The starting design was a 67-residue minibinder directed at a type III secretion system chaperone from Pseudomonadota.

Target sequence: MDVHTLISLFGERSGVPLALSDAGTLALQFADGVVLNLENAEQDGALHLYVVVGEDPHEDDARLLAYSAMLQANVFCHETAGGTLGLDDSTGDLMLTRRIDLAVADVEYLSEAIEMLVAAAGQWKTRLSAPMEAEDSVPMRAIEPSEQSQFSLRA

Starting binder sequence: RLPRFDVRIYDEDDQYFVEVESNDGEYASMEIEEIDDDDDDDDPDAVIARLYDEDGNEIHQAVKILN

Backbone model:
Amino acid sequence: MDVHTLISLFGERSGVPLALSDAGTLALQFADGVVLNLENAEQDGALHLYVVVGEDPHEDDARLLAYSAMLQANVFCHETAGGTLGLDDSTGDLMLTRRIDLAVADVEYLSEAIEMLVAAAGQWKTRLSAPMEAEDSVPMRAIEPSEQSQFSLRA
Amino acid sequence: RLPRFDVRIYDEDDQYFVEVESNDGEYASMEIEEIDDDDDDDDPDAVIARLYDEDGNEIHQAVKILN
């Protein structure tokens, strides 16, 4: 689908008129404080989604822990919502990114991708700010398993 | 290479404020616009911050979604 049409349809679904800037960028700030960035790459058949989930740590031990967690998540696509965790070395940002293939995407696909990526990004923002929580004094028992957002892996 | 802008839109004291950060990007002007496509006038549906260059091109758009 044409990228401008896709963004316009997503805006209609969201009740907000949305468009890419003349430079091909758009940032969406959600109520939980997550900022989703969209960048036009239609020359590559794509729309890039990304969220800044942290800053590159200053201390080597903290960097090793952050990078190890991110690299492990990338290998299994576990907890990345179909995206990739990385470092933008030019800004020092740790990012969760996802490529949207414009050849197959419609507004339903984009909407689900955004919802999943924003949810995963929120969790990674917390994890990367305090990745070693020692508060788990109660053995692995949530009060009850509740359905978080229905994350469904596609076949 | 596109410059990247970190634009934060926040509400304090019944006003919207915008903070803009960029590593390598420059902008010449910024506009704030409230979007209310519904007849419910208590709250806007969104707040848009638009960054422009010296030639008047919109180089970045940030939207705070309120609904």
């Amino acid at each position: 689908m044409d990228v401008h049409t896709l963004i316009s349809l997503f805006g209609e679904r969201s009740g907000v008129p949305l468009a890419l800037s003349d430079a091909g960028t758009l940032a969406l700030q959600f109520a939980d404080g997550v900022v989703l960035n969209l960048e036009n790459a239609e020359q590559d058949g794509a729309l890039h989604l990304y969220v800044v989930v942290g800053e590159d740590p200053h201390e080597d031990d903290a960097r090793l822990l952050a990078y190890s967690a991110m690299l492990q998540a990338n290998v299994f696509c576990h907890e990345t919502a179909g995206g990739t965790l990385g470092l933008d070395d030019s800004t020092g940002d740790l990012m969760l990114t996802r490529r949207i293939d414009l050849a197959v995407a419609d507004v339903e696909y984009l909407s689900e991708a955004i919802e999943m990526l924003v949810a995963a990004a929120g969790q990674w923002k917390t994890r990367l700010s305090a990745p070693m929580e020692a508060e788990d004094s109660v053995p692995m028992r949530a009060i009850e398993p509740s359905e978080q957002s229905q994350f469904s892996l596609r076949a | 290479r596109l410059p990247r802008f970190d634009v934060r839109i926040y509400d304090e004291d019944d006003q919207y404020f915008v903070e803009v950060e960029s590593n390598d990007g420059e902008y010449a002007s910024m506009e704030i616009e409230e979007i209310d496509d519904d007849d419910d006038d208590d709250d806007p549906d969104a707040v848009i911050a638009r960054l422009y260059d010296e030639d008047g091109n919109e180089i970045h758009q940030a939207v705070k979604i309120l609904n």

The structures and outcomes described here were computed rather than measured, so any effect on binding may be mistaken.

The binder's fifth strand lay alongside a target strand, with binder Q61, V63 and I65 pairing through their backbones with target A27 and Q29. Their side chains rested against target L18, L26, L28 and F30. Just before this strand, binder E58 hydrogen-bonded to the target loop at D22 and A23, while near the binder's N-terminus, R1 and R4 formed salt bridges with target D88.

The first mutant, I9Y, changed a residue in the binder's first strand whose backbone hydrogen-bonded to target Q29. Predicted affinity fell sharply. The tyrosine only grazed Q29 and the bond was gone, although binder L2 gained contact with target T25. The large ring may have been hard to accommodate without displacing the strand.

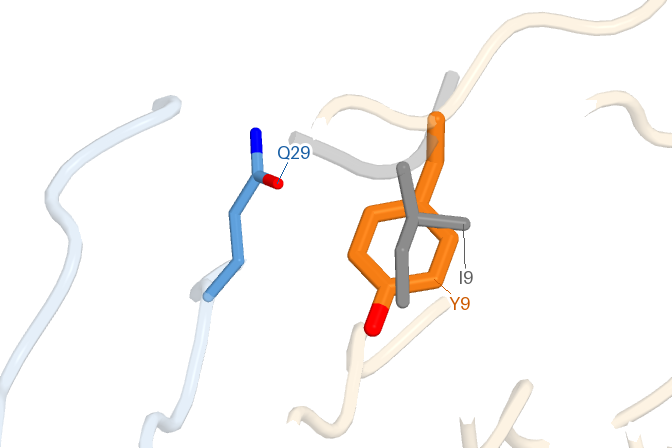
Binder mutation I9Y near target Q29, with the old side chain in gray, the new one in orange and the target in blue. Only one of the repeated predictions is pictured each time, with dashes for its possible hydrogen bonds; the text follows the consensus of the predictions, so the two can differ.

In A49V+H60D, binder A49 had made no steady target contact, while H60 had hydrogen-bonded to target T25. The pair was predicted to be severely damaging. Valine remained out of contact, aspartate merely brushed target S21 and T25, and the binder shifted, losing the R4 salt bridge and the I59 bond to T25. A short, acidic side chain probably replaced histidine poorly, though the valine may also have disturbed the fold.

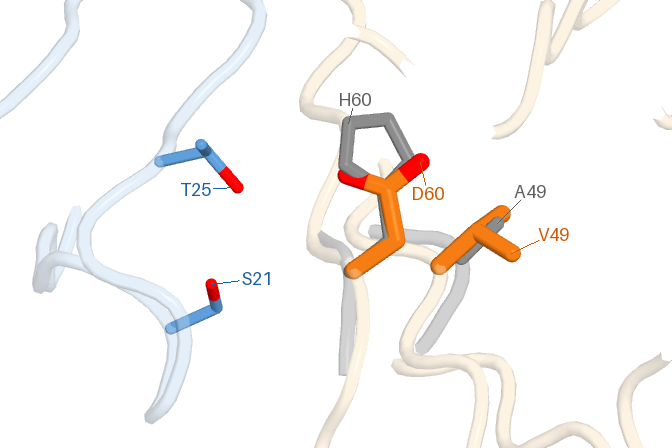
Binder mutations H60D and A49V with target S21 and T25, the old binder overlaid on the new pose.

I9L+I59A altered two binder isoleucines whose backbones bonded to target Q29 and T25, respectively. This mutant was expected to be a weaker binder. Leucine preserved the Q29 bond, but alanine lost the one to T25, even as binder H60 came to rest on target L26. Both mutations removed β-branched side chains, which favor strand conformations, so either could have loosened the structure.

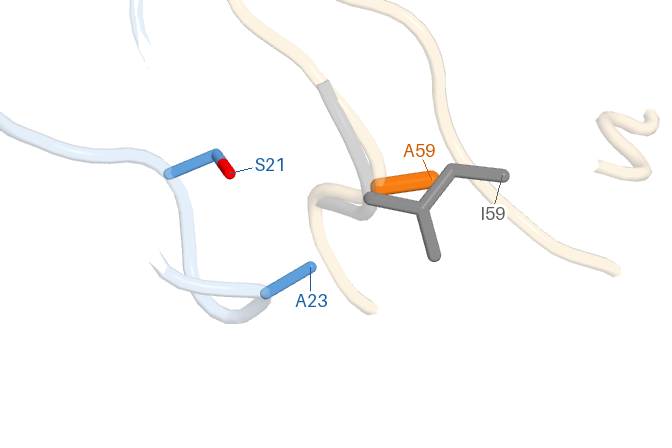
Binder mutation I59A beside target S21 and A23.

R8Q+A62L involved two marginal contacts, binder R8 with target Q29 and binder A62 with target A27. The combination was predicted to be tolerated, without a clear gain, and was not kept. Leucine packed against A27 and Q29, while glutamine stayed at the fringe of target Q29 and V35. The added packing apparently counted for little, unless the two effects cancelled.

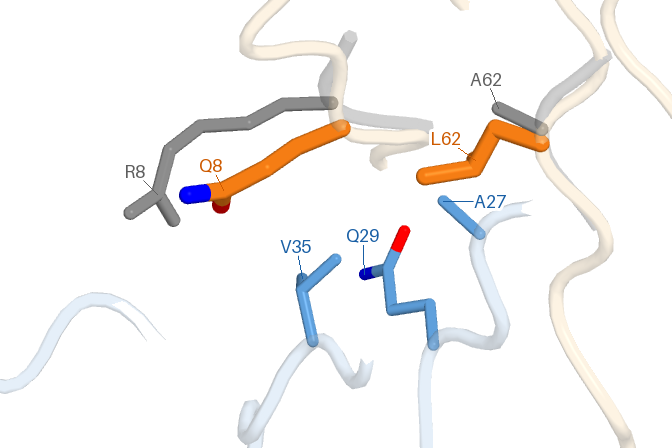
Binder mutations A62L and R8Q with target A27, Q29 and V35.

R1A+I48L replaced the binder arginine paired with target D88 and an isoleucine lying lightly against target P17. The mutant was inferior by the score. Neither new residue held a steady target contact. Losing a positive charge beside an acidic patch was a plausible cause, but it could not be separated from the change at position 48.

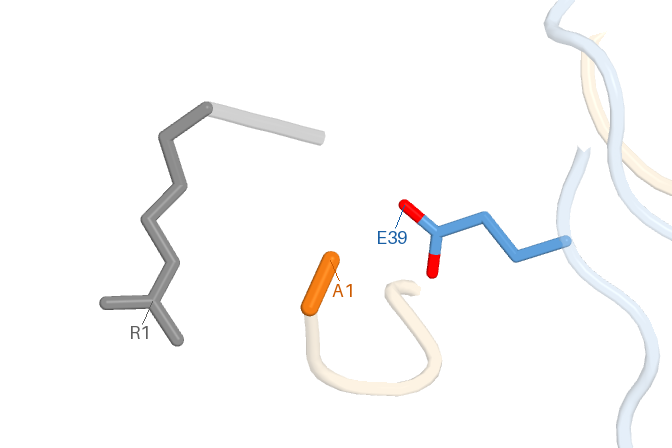
Binder mutation R1A near target E39, the old binder overlaid on the new pose.

N23K lengthened a side chain in the binder's second strand that had leaned on target T91. It was predicted to destabilize the complex. The lysine kept that contact and added a salt bridge to target D93, while binder L2 lost its packing against target E39. An exposed ion pair may have repaid too little of the cost of desolvating and ordering a lysine.

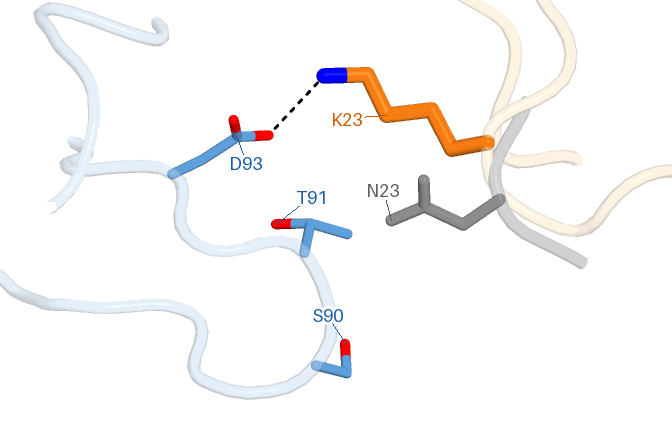
Binder mutation N23K with target S90, T91 and D93.

K64L changed a residue in the binder's fifth strand that packed against target Q29. Predicted affinity rose, and this mutant became the working design. Leucine lay against the same glutamine, so no new partner explained the gain. It may have covered the nonpolar part of Q29 better than a flexible, charged lysine.

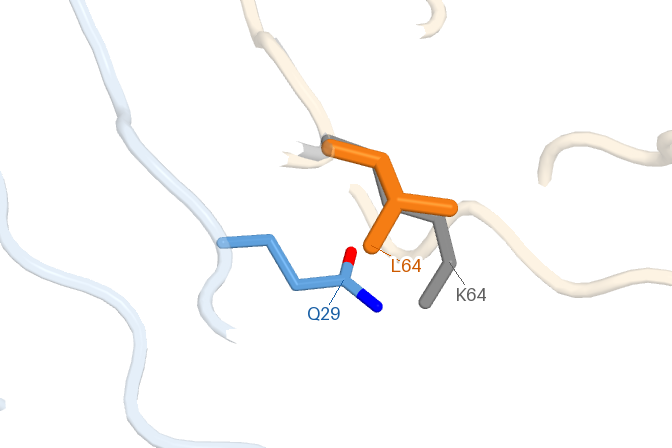
Binder mutation K64L against target Q29.

N57K, made on the K64L background, altered a binder loop residue at the edge of target D22. Predicted affinity was essentially unchanged, and the working design stayed as it was. Lysine packed against D22 without forming a salt bridge, and binder E58 now sat close to that same acidic residue. Repulsion between the two may have offset any benefit.

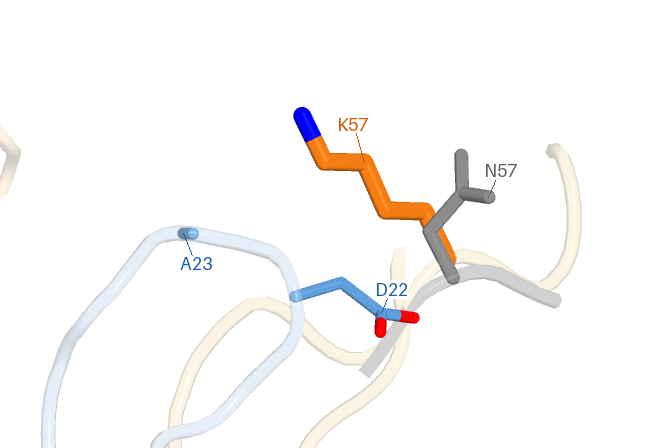
Binder mutation N57K beside target D22 and A23.

In the working design, binder L2 only skimmed target A23, T25 and E39, and the backbone of binder I59 bonded to target S21 and T25. Mutating both, in L2P+I59V, was predicted to be advantageous, and the pair joined K64L in the working design. Proline packed against all three residues that leucine had skimmed. Valine retained the T25 bond, though the S21 bond lapsed, as did the contact of binder N23 with target T91. Proline may have stiffened the terminus in a useful position while valine preserved β-branching, but their contributions were not separated.

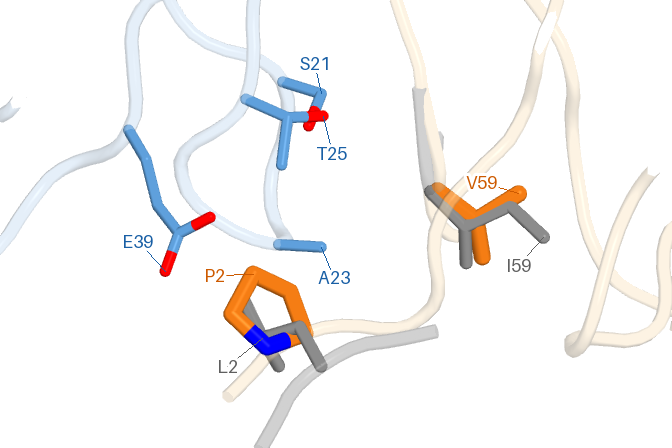
Binder mutations L2P and I59V with target S21, A23, T25 and E39.

I9D+E58K put a charge at binder I9, whose backbone bonded to target Q29, and reversed the charge of binder E58, which lay on target S21 and bonded to D22 and A23. The mutant was far inferior by the score. It could not be placed on the target with confidence, leaving no contacts to interpret. Aspartate is a poor strand former and could have disrupted the binder's sheet, although this pair alone could not establish that.

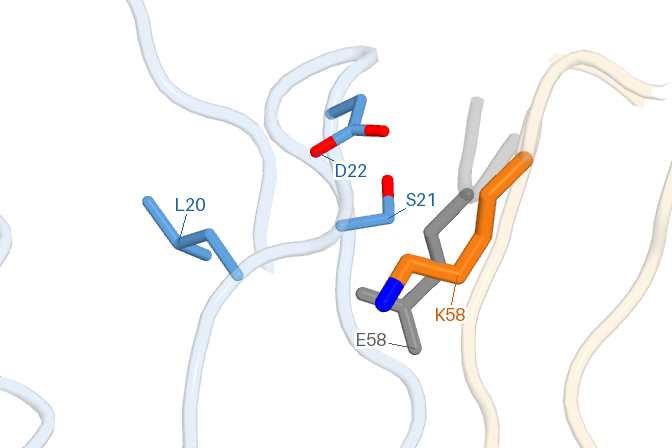
Binder mutation E58K with target L20, S21 and D22.

L64T exchanged the binder leucine resting on target Q29 for a smaller, polar residue. A weaker binder was expected from this change. Threonine still touched Q29 and added a hydrogen bond to its backbone, but binder V63 lost its packing on target L28, and binder R4 lost a salt bridge that by then involved target D93. Since both lysine and threonine fared worse than leucine, nonpolar bulk seemed to matter more here than a polar bond.

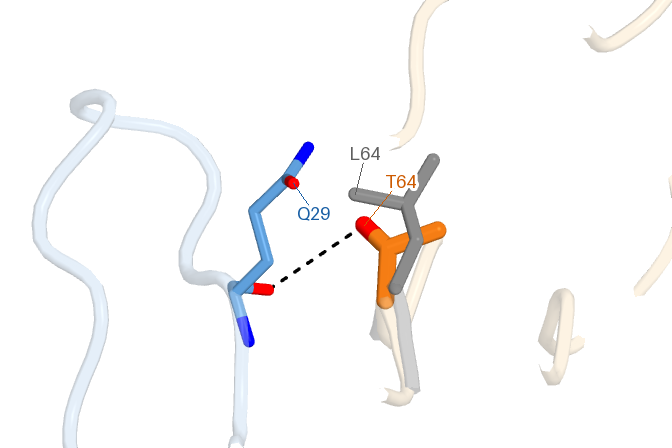
Binder mutation L64T at target Q29, the old binder overlaid on the new pose.

A46G+V63I removed the binder methyl group touching target V16 and enlarged the valine seated against target L18 and L28. Together they were predicted to destabilize the complex. Glycine made no steady contact, and the pose shifted. Isoleucine kept the backbone pairing but packed against target L26 and L28, leaving L18. The hydrophobic patch may have fitted valine closely, or glycine may have weakened the binder's fourth strand.

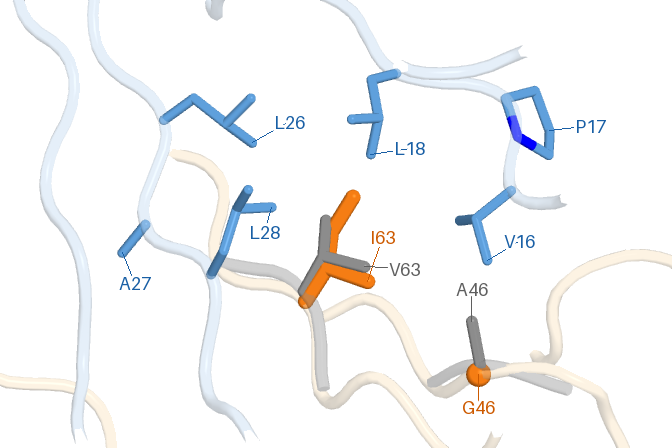
Binder mutations V63I and A46G with target V16, P17, L18, L26, A27 and L28, the old binder overlaid on the new pose.

R8H+N57K revisited two binder positions. In the working design, R8 hydrogen-bonded to the backbone of target G33 but lay near the like-charged target K125, and N57 hardly reached target D22. The pair was predicted to be neutral and was not adopted. Histidine made only a glancing contact with target Q29, perhaps trading the lost bond for relief from repulsion. Lysine again packed against D22, with binder E58 again drawn close to that acid.

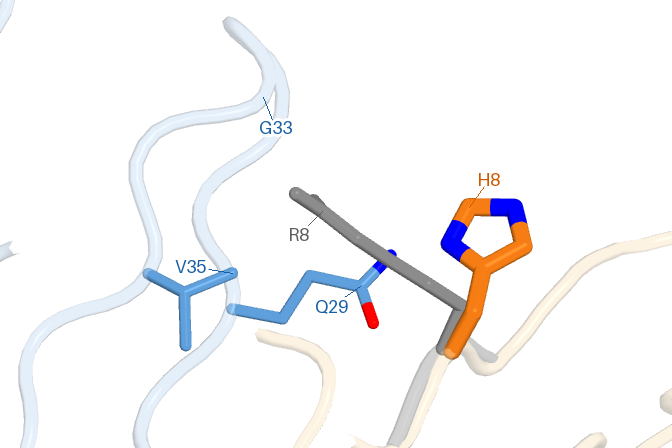
Binder mutation R8H with target Q29, G33 and V35.

R4E+I9L reversed the charge of the binder arginine paired with target D93 and replaced the isoleucine whose backbone bonded to target Q29. Predicted affinity fell steeply. Leucine again kept its bond, but glutamate had no steady partner and the binder shifted. Binder P2 left target T25 and E39 for D88, and binder P3 settled on target Y50. Repulsion from the acidic patch probably displaced the terminus, although I9L, present in an earlier unfavorable mutant, may have added to the loss.

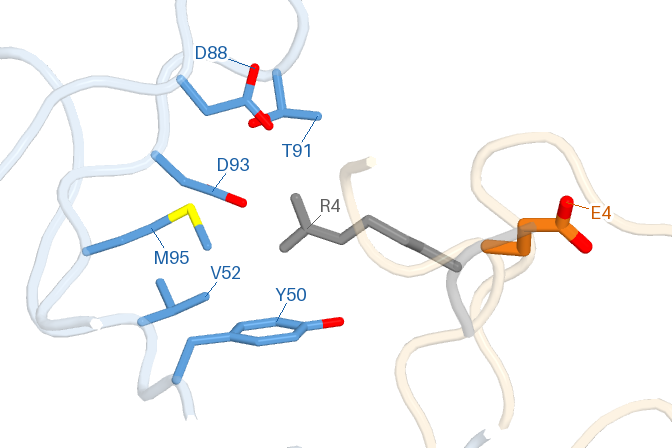
Binder mutation R4E with target Y50, V52, D88, T91, D93 and M95.

R1K+E58K replaced binder R1, then bridging target E39 and D88, and binder E58, which held the target loop from S21 to A23. The mutant was level with the working design by the score and was not carried forward. Binder K1 made no steady contact, but R4 moved from target D93 to E39 and Y50, perhaps compensating. Binder K58 kept its hold on S21 and D22, though the bond to A23 was lost, along with that from binder Q61 to target A19. Position 58 thus seemed to work largely through its backbone, which pointed to I9D as the likelier cause of the earlier loss of a reliable pose.

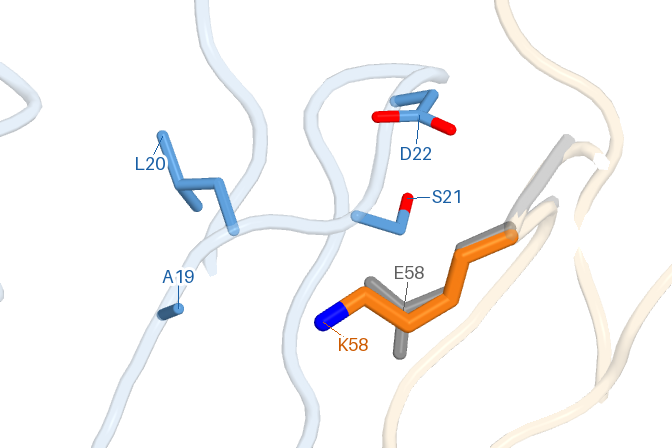
Binder mutation E58K with target A19, L20, S21 and D22.

P2A+R4E changed the binder proline packed against target A23, T25 and E39, together with the arginine bridging to target D93. The combination was predicted to be damaging. Alanine moved to target T91 and bonded through its backbone to D88, binder P3 met target Y50, and glutamate again found no partner. The rearrangement resembled that of R4E+I9L, suggesting a shared cause in the charge reversal, though losing proline may also have mattered.

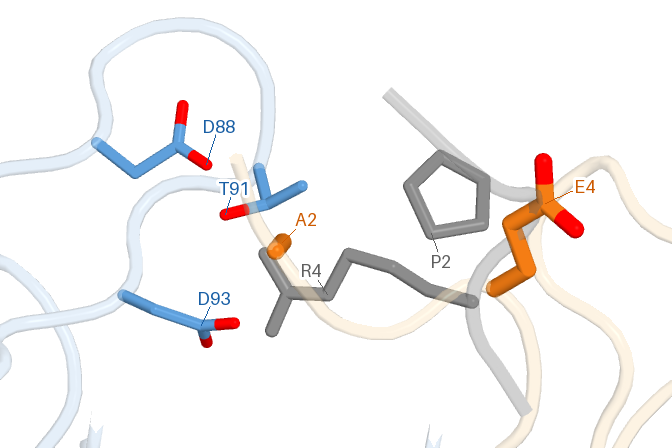
Binder mutations P2A and R4E with target D88, T91 and D93, the old binder overlaid on the new pose.

The best design overall carried L2P+I59V+K64L. It was far superior to the starting design by the score, and its interface was predicted with confidence.

Final binder sequence: RPPRFDVRIYDEDDQYFVEVESNDGEYASMEIEEIDDDDDDDDPDAVIARLYDEDGNEVHQAVLILN

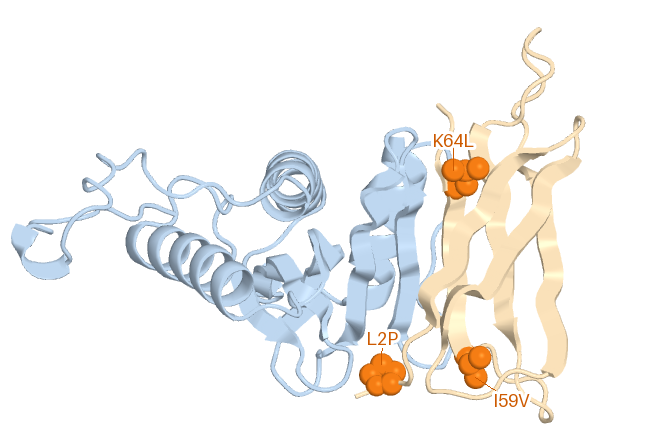
The final complex, with the target in pale blue, the binder in pale orange and the side chains that differ from the start as orange spheres.

For this target, the predictions favored a binder strand paired with target A27 and Q29, with binder V63 and I65 covering target L18, L28 and F30. Leucine was preferred at binder position 64, against target Q29. The best design also had histidine at 60 to bond with target T25, a β-branched residue at 59, and alanine at 46 against target V16, although these positions were only varied in pairs. At the binder's N-terminus, the predictions favored proline at 2, introduced together with V59, and positive charge, particularly R4, facing target E39, D88 and D93.

Binder positions 8, 57, 58 and 62 appeared permissive. The predictions argued against replacing binder I9, especially with an aromatic or acidic residue, and against mutants carrying an acid at 4 or 60. They also gave no reason to pursue a polar contact for its own sake, since the new salt bridge at 23 and the new hydrogen bond at 64 each came with lost packing elsewhere and lower predicted affinity.